# Side-chain substitutions in a minibinder for a lipid A biosynthesis acyltransferase

We started with a 93-residue minibinder, modelled with its strands laid against a lipid A biosynthesis acyltransferase from a candidate division WOR-3 bacterium, possibly just one domain of that protein. All structures and effects on binding were computed, and none was checked by experiment.

Target sequence: MRVLLETITFLILLNIYWLNNARRIYLKRRLGVGIVMNLKMTARNIALMLCPERSFKIYGDISSIKNGGILYSIHFGTWELMPNLLQKSLKKDIGILVNRYTENNPHLIGRLMDKFFYIWRTRKKVKVFYPDEVFKIVRFLKKGGIFAALVDGDTLYAKLKKIEKLSKLCHVPLHPFALYYDGANYIIEIDCNIDGVLKHRPFDYWWFYKSRRK

Starting binder: MSLAERVEERLEEKFEELQKKYGISATILPGFFADDENPDYAVVQMVYRDPNAPPDDEDGGYRYIEFRVPNDESALEIAPEILEERMREAGLI

Co-folded model of the target and the binder:
């Protein structure tokens, strides 16, 4: 079942990429090997989120986050599963930062995917915060909550400075993490070197195709 | 880079100026967000910790200032001016 879903998802992603970049691909007369590998891995990571495996391992000092703090990462591997996996281990509410923009995506398939993820997140009983709800996030953190955000945007760490300021404002710790599937387990690395994880697994980065535009 | 980032930087710069001028020790987090229902406007938010809050404050001394400005380049000049006025009204300066 998962392999079939992965294959269908890959073909869909490949066609979407081709349609959005047809002029560029035509002018360059090739589709980059790195892009194909990234689309395959992204399709796999989507399938791993929709048909999740049960087995996971946590590396790093989990006791450092159980009393509250900020976790941050980039769109890497199976990052969407982080709140559910950590909630099971810590038995504690996890809050995540989410954009409101389901209507801002001009592509019909993109809007459907945005709506799907919104419904998925809210049905999983994960606390959802929007960027304009900073005071609510501060209150959550001060009550010992664990808040997670993705910091990549136009650059790899575009939003990191703002997350660091939030950590300083609230006097709470700040922890980089990564979540990916190694072929047998979901791996959660707490206090990881994100650049190092990315170097070893570049095709797990969901925005690999955007990062090559620079 | 983005208007939001530039407005947020300008607000931080303005706050640093006021902090030096009036001796304010508060820590702040500025924000600039498009209004989803009316995108011609944006919401400026400044979350800060009031250094003079009583120790038993329900929110740990955290406060916020919120106001709307046009969602265009004029916000770079308008937002810092309104921030100063709001900080004065809040008794921070």
């Amino acid at each position: 079942m998962r392999v079939l879903l992965e294959t269908i998802t890959f073909l869909i992603l490949l066609n979407i990429y081709w349609l959005n970049n047809a002029r560029r691909i035509y002018l360059k007369r090739r589709l980059g090997v790195g892009i194909v590998m990234n689309l395959k891995m992204t399709a796999r990571n989507i399938a791993l989120m929709l048909c999740p495996e049960r087995s996971f391992k946590i590396y790093g000092d989990i006791s450092s986050i159980k009393n509250g703090g900020i976790l941050y990462s980039i769109h890497f591997g199976t990052w969407e599963l982080m709140p559910n996996l950590l909630q099971k281990s810590l038995k504690k509410d996890i809050g995540i930062l989410v954009n409101r923009y389901t209507e801002n995506n001009p592509h019909l398939i993109g809007r459907l995917m945005d709506k799907f993820f919104y419904i998925w997140r809210t049905r999983k009983k994960v606390k959802v915060f929007y960027p304009d709800e900073v005071f609510k996030i501060v209150r959550f953190l001060k009550k010992g909550g664990i808040f997670a955000a993705l910091v990549d945007g136009d650059t790899l760490y575009a939003k990191l400075k703002k997350i660091e300021k939030l950590s300083k404002l609230c006097h709470v710790p700040l922890h980089p993490f990564a979540l990916y599937y190694d072929g047998a387990n979901y791996i959660i690395e707490i206090d990881c070197n994100i650049d190092g994880v990315l170097k070893h697994r570049p095709f797990d980065y969901w925005w690999f195709y955007k990062s090559r535009r620079k | 880079m983005s208007l939001a980032e530039r407005v947020e930087e300008r607000l931080e710069e303005k706050f640093e100026e006021l902090q030096k001028k009036y001796g304010i020790s508060a820590t702040i987090l500025p924000g600039f967000f498009a209004d989803d229902e009316n995108p011609d406007y944006a919401v400026v938010q400044m979350v800060y910790r009031d250094p003079n809050a009583p120790p038993d404050d329900e929110d740990g001394g955290y406060r916020y200032i919120e106001f709307r400005v046009p969602n265009d380049e004029s916000a770079l000049e308008i937002a810092p001016e309104i921030l100063e006025e709001r900080m004065r009204e809040a008794g921070l300066i």

Residues numbered 100 and above belong to the target, and lower numbers to the binder. From the binder's first helix, Glu8 and Glu12 formed salt bridges with the target's Lys162 and Lys165. Thr27, Leu29, Val47 and Tyr62 gathered around Leu169, while Val47, Asp59 and Tyr64 lay against Phe135. Along the target's loops, Phe33 rested on Pro131 and Asp132, Gln45 hydrogen-bonded to the Asp132 backbone, and Asp36 paired with Arg100.

A script chose the substitutions, making each design from the best so far, the incumbent, and comparing the two.

## Design 1: Glu5→Leu, Tyr48→Trp

With Glu5→Leu in the first helix and Tyr48→Trp in the second strand, the modelled interface deteriorated sharply. Position 5 had no lasting target contact in either form, and both rings at 48 only grazed Leu169. Elsewhere, Leu29 left Lys165 and reached Val134, but the contacts did not explain so large a loss.

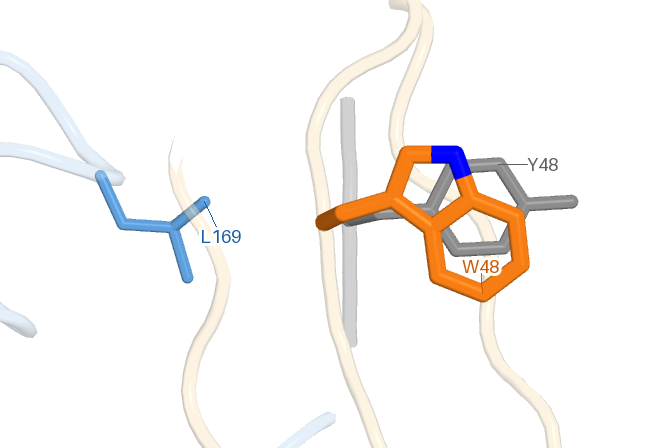
Binder Tyr48→Trp beside Leu169, with the old side chain gray, the new one orange and the target blue. These views use one predicted model apiece and draw its polar contacts as dashes; the text follows the consensus of the predictions, so the two can differ.

## Design 2: Glu8→Ile, Leu29→Phe, Tyr62→Phe

Combining Glu8→Ile, Leu29→Phe and Tyr62→Phe proved far inferior by the score, and the binder could not be placed reliably. Isoleucine lacked the charge to pair with Lys162, and phenylalanine at 62 lacked the hydroxyl that probably bonded to the Leu169 backbone. A ring at 29 may also have crowded Leu166 and Leu169. Any of these could have contributed.

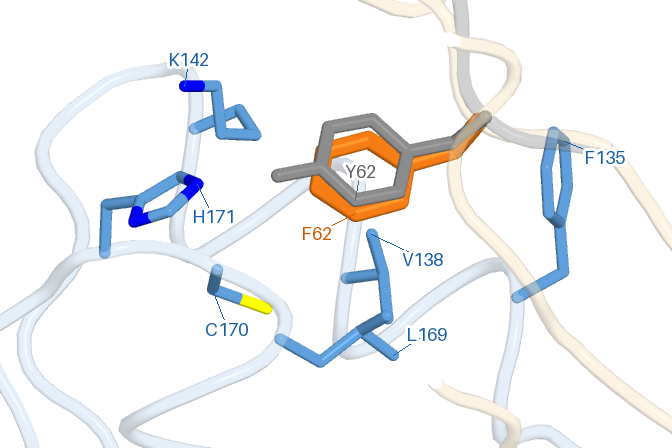
Binder Tyr62→Phe near the target's Val138, Lys142 and Leu169.

## Design 3: Leu29→Glu, Val47→Leu

The strand substitutions Leu29→Glu and Val47→Leu brought a large deterioration, with the predicted binding mode left uncertain. The original residues had covered the hydrophobic patch of Val134, Phe135, Leu166 and Leu169. Burying a carboxylate there would plausibly be costly, and leucine may not have fitted valine's space.

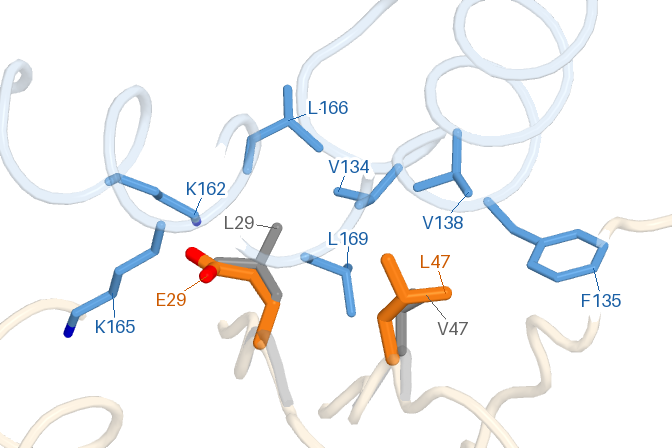
Binder Leu29→Glu and Val47→Leu, overlaid on the incumbent's pose beside the target's Val134, Phe135, Leu166 and Leu169.

## Design 4: Glu12→Ser, Phe33→Tyr

Glu12→Ser with Phe33→Tyr left the score essentially unchanged. The short, neutral serine gave up the salt bridge to Lys165. Tyrosine kept the ring on Pro131 and Asp132, adding hydrogen bonds to Lys162 and the Pro131 backbone. Gain and loss may have cancelled, and the starting design stayed the incumbent.

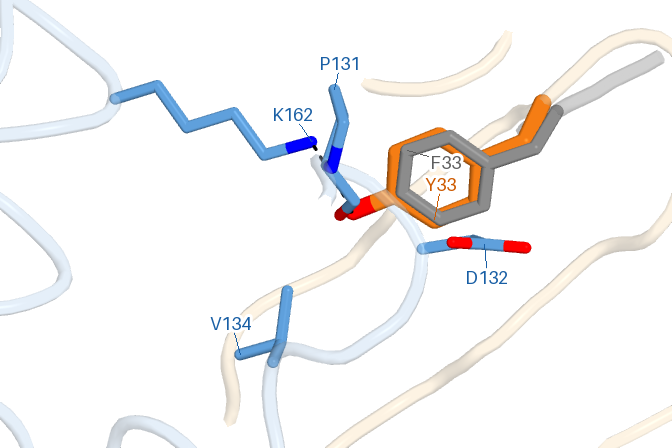
Binder Phe33→Tyr with the target's Pro131, Asp132 and Lys162.

## Design 5: Glu5→Gln, Glu12→Trp, Tyr62→Trp

Glu5→Gln, Glu12→Trp and Tyr62→Trp gave a far inferior score and no dependable placement. Glu5 had made no lasting contact, and losing the Glu12 salt bridge had been tolerated in design 4. Bulk was therefore a reasonable suspect, either beside Lys165 or where Tyr62 had nestled among Val138, Lys142 and Leu169.

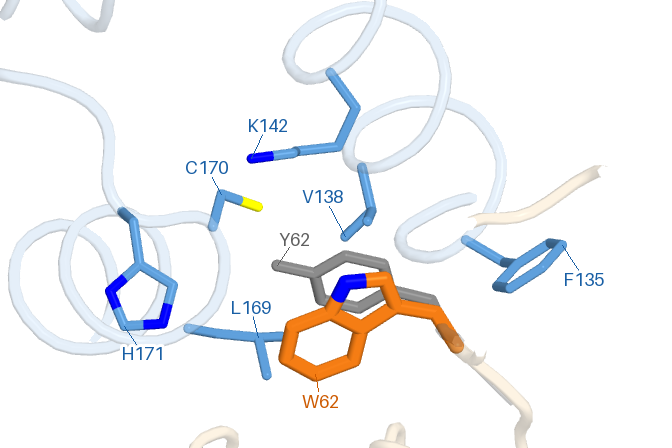
Binder Tyr62→Trp, overlaid on the incumbent's pose near the target's Val138, Lys142 and Leu169.

## Design 6: Asp36→Leu, Asn38→Asp

After the loop substitutions Asp36→Leu and Asn38→Asp, the modelled interface improved. Leucine replaced the salt bridge to Arg100 with packing, which arginine's long carbon stem can support. Position 38 stayed clear of the target, but neighbouring Glu37 gained a salt bridge to Arg111, and Leu29 reached Val134. Neither substitution could be credited alone, and both were carried forward in the new incumbent.

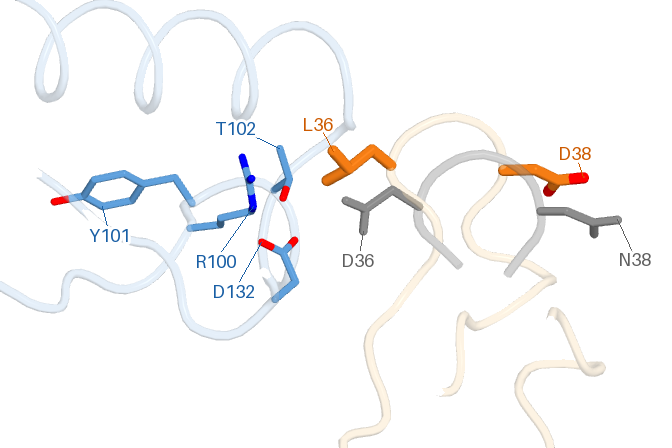
Binder Asp36→Leu and Asn38→Asp near the target's Arg100, Thr102 and Asp132.

## Design 7: Leu29→Met, Val47→Ala, Tyr64→Phe

The modelled interface deteriorated greatly under Leu29→Met, Val47→Ala and Tyr64→Phe. Leu29 had touched Val134, Lys162, Leu166 and Leu169, whereas methionine held only Leu166. Alanine lost Phe135 and scarcely reached Val134 or Leu169. Although Phe64 kept Phe135 and added Val134, the hydrophobic patch was left thinly covered, a likely reason for the loss.

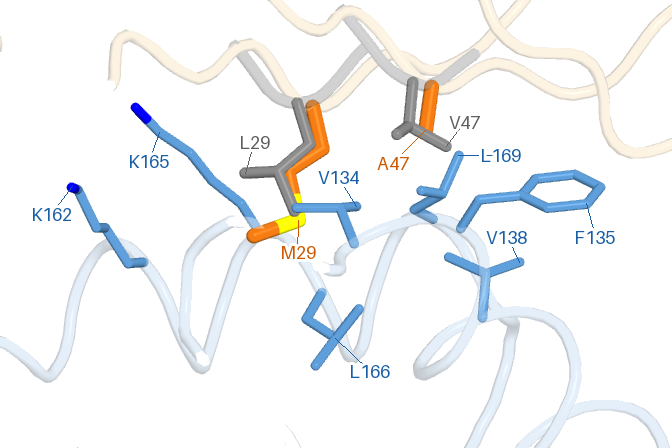
Binder Leu29→Met and Val47→Ala facing the target's Val134, Phe135, Leu166 and Leu169.

## Design 8: Leu36→Met, Arg63→Ala

Pairing Leu36→Met with Arg63→Ala in the third strand was inferior by the score. Methionine still lay against Arg100, and position 63 only brushed Phe135 before and after, so the direct contacts explained little. The Glu37 bridge to Arg111 and the Leu29 contact with Val134 both disappeared.

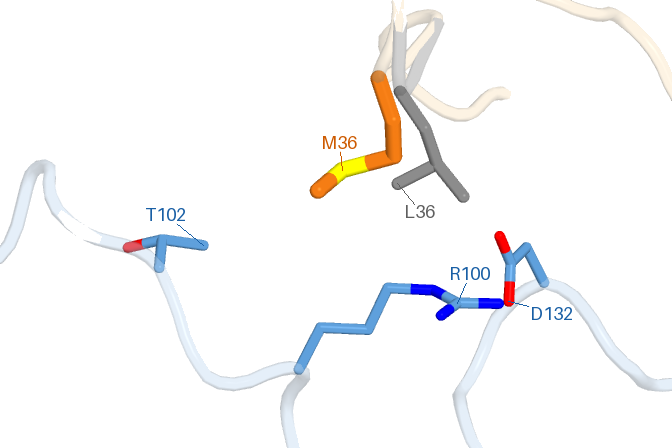
Binder Leu36→Met beside the target's Arg100, Thr102 and Asp132.

## Design 9: Leu36→Met, Val47→Ile, Asp59→Leu

Leu36→Met, this time with Val47→Ile and Asp59→Leu, produced a steep deterioration and an unreliable model of the complex. Met36 had been compatible with a defined pose in design 8, which pointed toward its partners. Isoleucine may have overfilled the space against Val134, Phe135 and Leu169, and leucine at 59 could not form the salt bridge to Arg139.

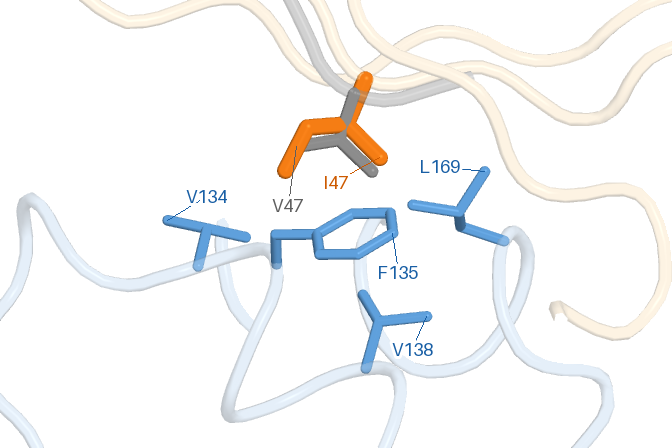
Binder Val47→Ile facing the target's Val134, Phe135 and Leu169.

## Design 10: Phe15→Ile, Arg49→Glu, Tyr64→Glu

Phe15→Ile, Arg49→Glu and Tyr64→Glu together were superior by the score. In the second strand, Arg49 had merely skimmed Leu169, whereas glutamate hydrogen-bonded to His171. Glu64 still lay on Phe135, and position 15 stayed off the target. Ile28 gained a backbone hydrogen bond to Lys165, although the Glu37 bridge vanished, Leu29 left Val134 and Val47 left Phe135.

The added negative charge may have suited this lysine- and arginine-rich surface, but no substitution was isolated. All three entered the new incumbent.

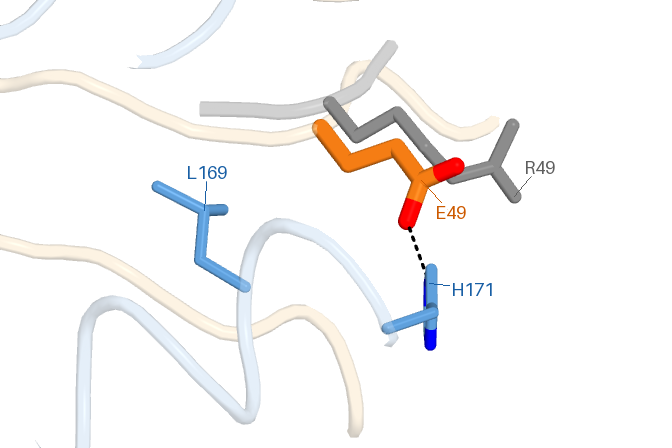
Binder Arg49→Glu beside the target's Leu169 and His171.

## Design 11: Glu8→Asp, Glu64→Asp

Shortening two acids, Glu8→Asp and Glu64→Asp, made no appreciable difference to the score. Asp8 kept the salt bridge to Lys162, which Glu12 now joined, and Asp64 still touched Phe135. Exact length seemed unimportant with the charges preserved. Design 10 remained the incumbent.

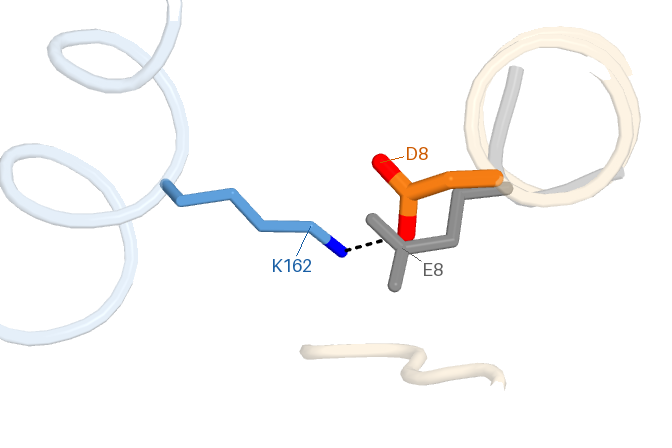
Binder Glu8→Asp beside the target's Lys162.

## Design 12: Glu8→Gly, Phe33→Lys

With Glu8→Gly and Phe33→Lys, the design was far inferior by the score. Glycine lost Lys162 and may have loosened the helix, and the Ile28 bond to Lys165 disappeared. Lys33 formed a salt bridge with Asp132 but no longer covered Pro131. The new ion pair apparently could not offset these losses.

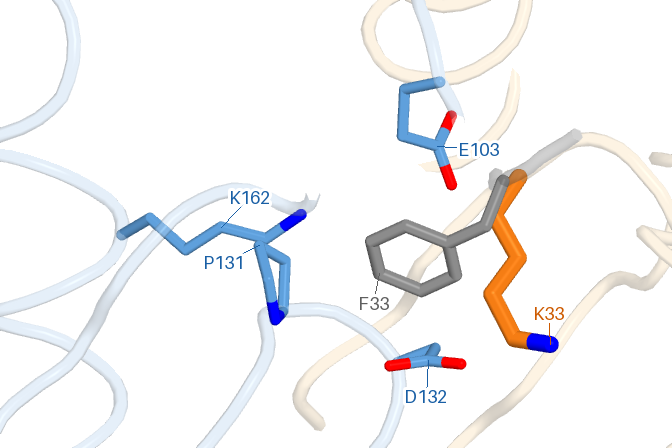
Binder Phe33→Lys near the target's Pro131, Asp132 and Lys162.

## Design 13: Leu29→Met, Ala34→Pro, Glu64→Leu

The score held about level with Leu29→Met, Ala34→Pro and Glu64→Leu, and the incumbent stayed. Methionine kept leucine's contacts with Lys162, Lys165, Leu166 and Leu169, and added Val134. Proline, like alanine, only grazed Glu103, while Leu64 maintained the contact with Phe135. Since Met29 was tolerated here, suspicion for design 7 shifted toward Ala47, though the backgrounds differed.

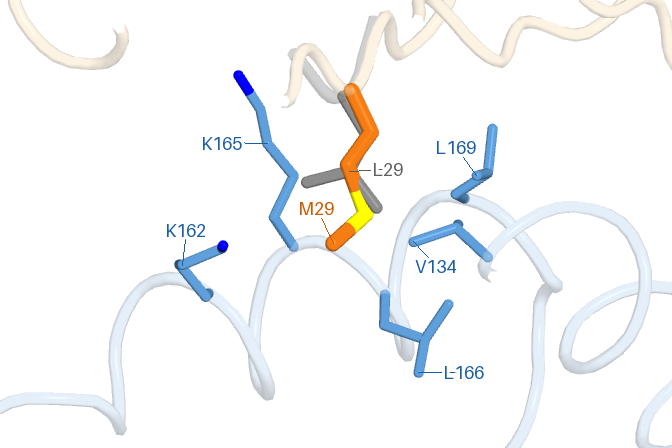
Binder Leu29→Met among the target's Val134, Lys162, Lys165, Leu166 and Leu169.

## Design 14: Phe33→Leu, Ala34→Arg, Asp59→Ile

A large deterioration followed Phe33→Leu, Ala34→Arg and Asp59→Ile, and the binder shifted on the target. Leu33 still touched Pro131 and Asp132, and Arg34 now lay against Glu103, bonding to its backbone. Ile59 touched Phe135 and Arg139 but could not form the salt bridge. Losing that charge or the flat ring at 33 may have outweighed the additions.

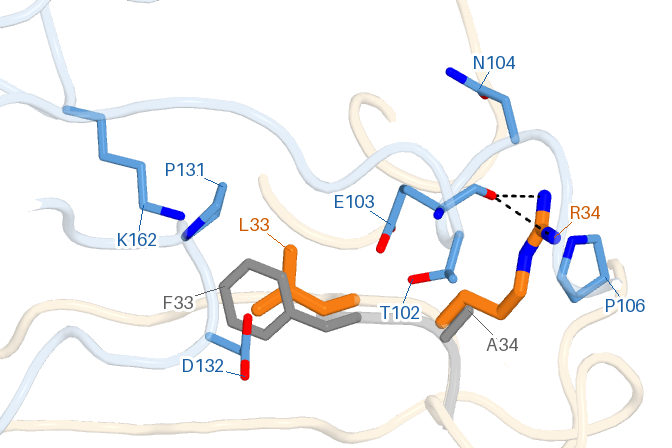
Binder Phe33→Leu and Ala34→Arg near the target's Glu103, Pro131 and Asp132.

## Design 15: Phe33→Asp, Gln45→Asn, Tyr62→Met

Phe33→Asp, Gln45→Asn and Tyr62→Met came out inferior by the score, with a displaced pose. Asp33 bonded to the Arg100 backbone but sat near the like charge of Asp132. Asn45 moved its hydrogen bonding from the backbone of Asp132 to that of Val134 and Phe135. Met62 lost Phe135 and the bond to the Leu169 backbone, and Glu49 let go of His171. The repulsion and lost bonds probably outweighed the new contacts.

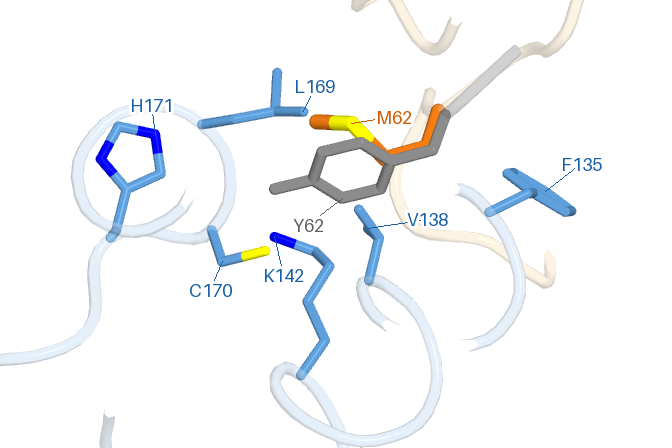
Binder Tyr62→Met near the target's Phe135, Val138, Lys142 and Leu169.

## Design 16: Glu8→Phe, Leu36→Ile, Glu49→Gln

Under Glu8→Phe, Leu36→Ile and Glu49→Gln, the modelled interface deteriorated. Phenylalanine leaned on Lys162 in place of the salt bridge, and glutamine lost the hydrogen bond to His171. Isoleucine still packed against Arg100, making the removal of the acids the likelier cause.

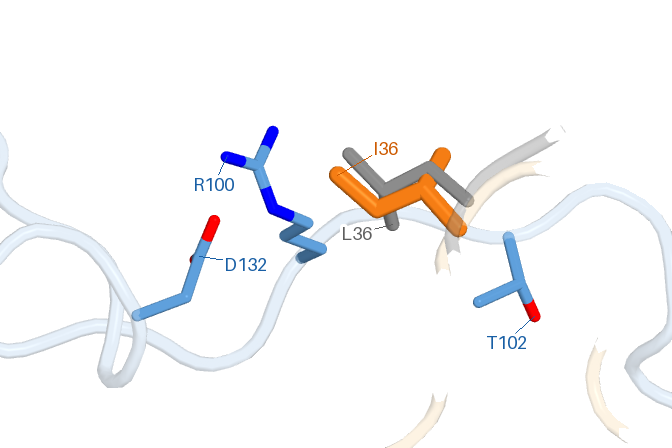
Binder Leu36→Ile beside the target's Arg100, Thr102 and Asp132.

## What the predictions favored

Design 10 was the best overall, far superior to the start by the score and with a confidently predicted interface. It carried Phe15→Ile, Asp36→Leu, Asn38→Asp, Arg49→Glu and Tyr64→Glu.

Final binder: MSLAERVEERLEEKIEELQKKYGISATILPGFFADLEDPDYAVVQMVYEDPNAPPDDEDGGYREIEFRVPNDESALEIAPEILEERMREAGLI

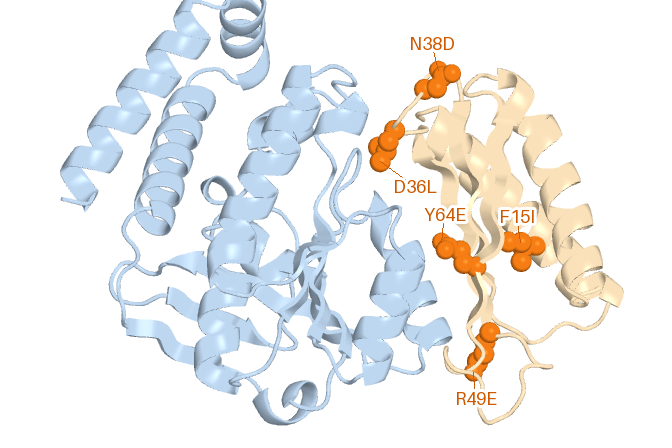
The final complex, with the target pale blue, the binder pale orange and the side chains that differ from the start as orange spheres.

Because substitutions always came in groups, the preferences at single positions remained inferences. The predictions favored close hydrophobic cover over the target's Val134, Leu166 and Leu169, with leucine or methionine at binder position 29 and valine at 47. They favored tyrosine at 62, able both to pack and to bond to the Leu169 backbone, and phenylalanine or tyrosine at 33, over Pro131. Gln45 supplied a further backbone bond at Asp132.

Around that core, they favored acids at 8 for Lys162, at 59 for Arg139 and at 49 for His171, with leucine at 36 against Arg100. Position 64 accepted acids or leucine beside Phe135, and the Glu12 bridge could be spared alongside Tyr33. The changes to avoid, on this computed evidence, were resizing Val47, putting a ring or a charge at 29, replacing Tyr62, removing the ring at 33, and neutralizing the acids at 8, 49 and 59.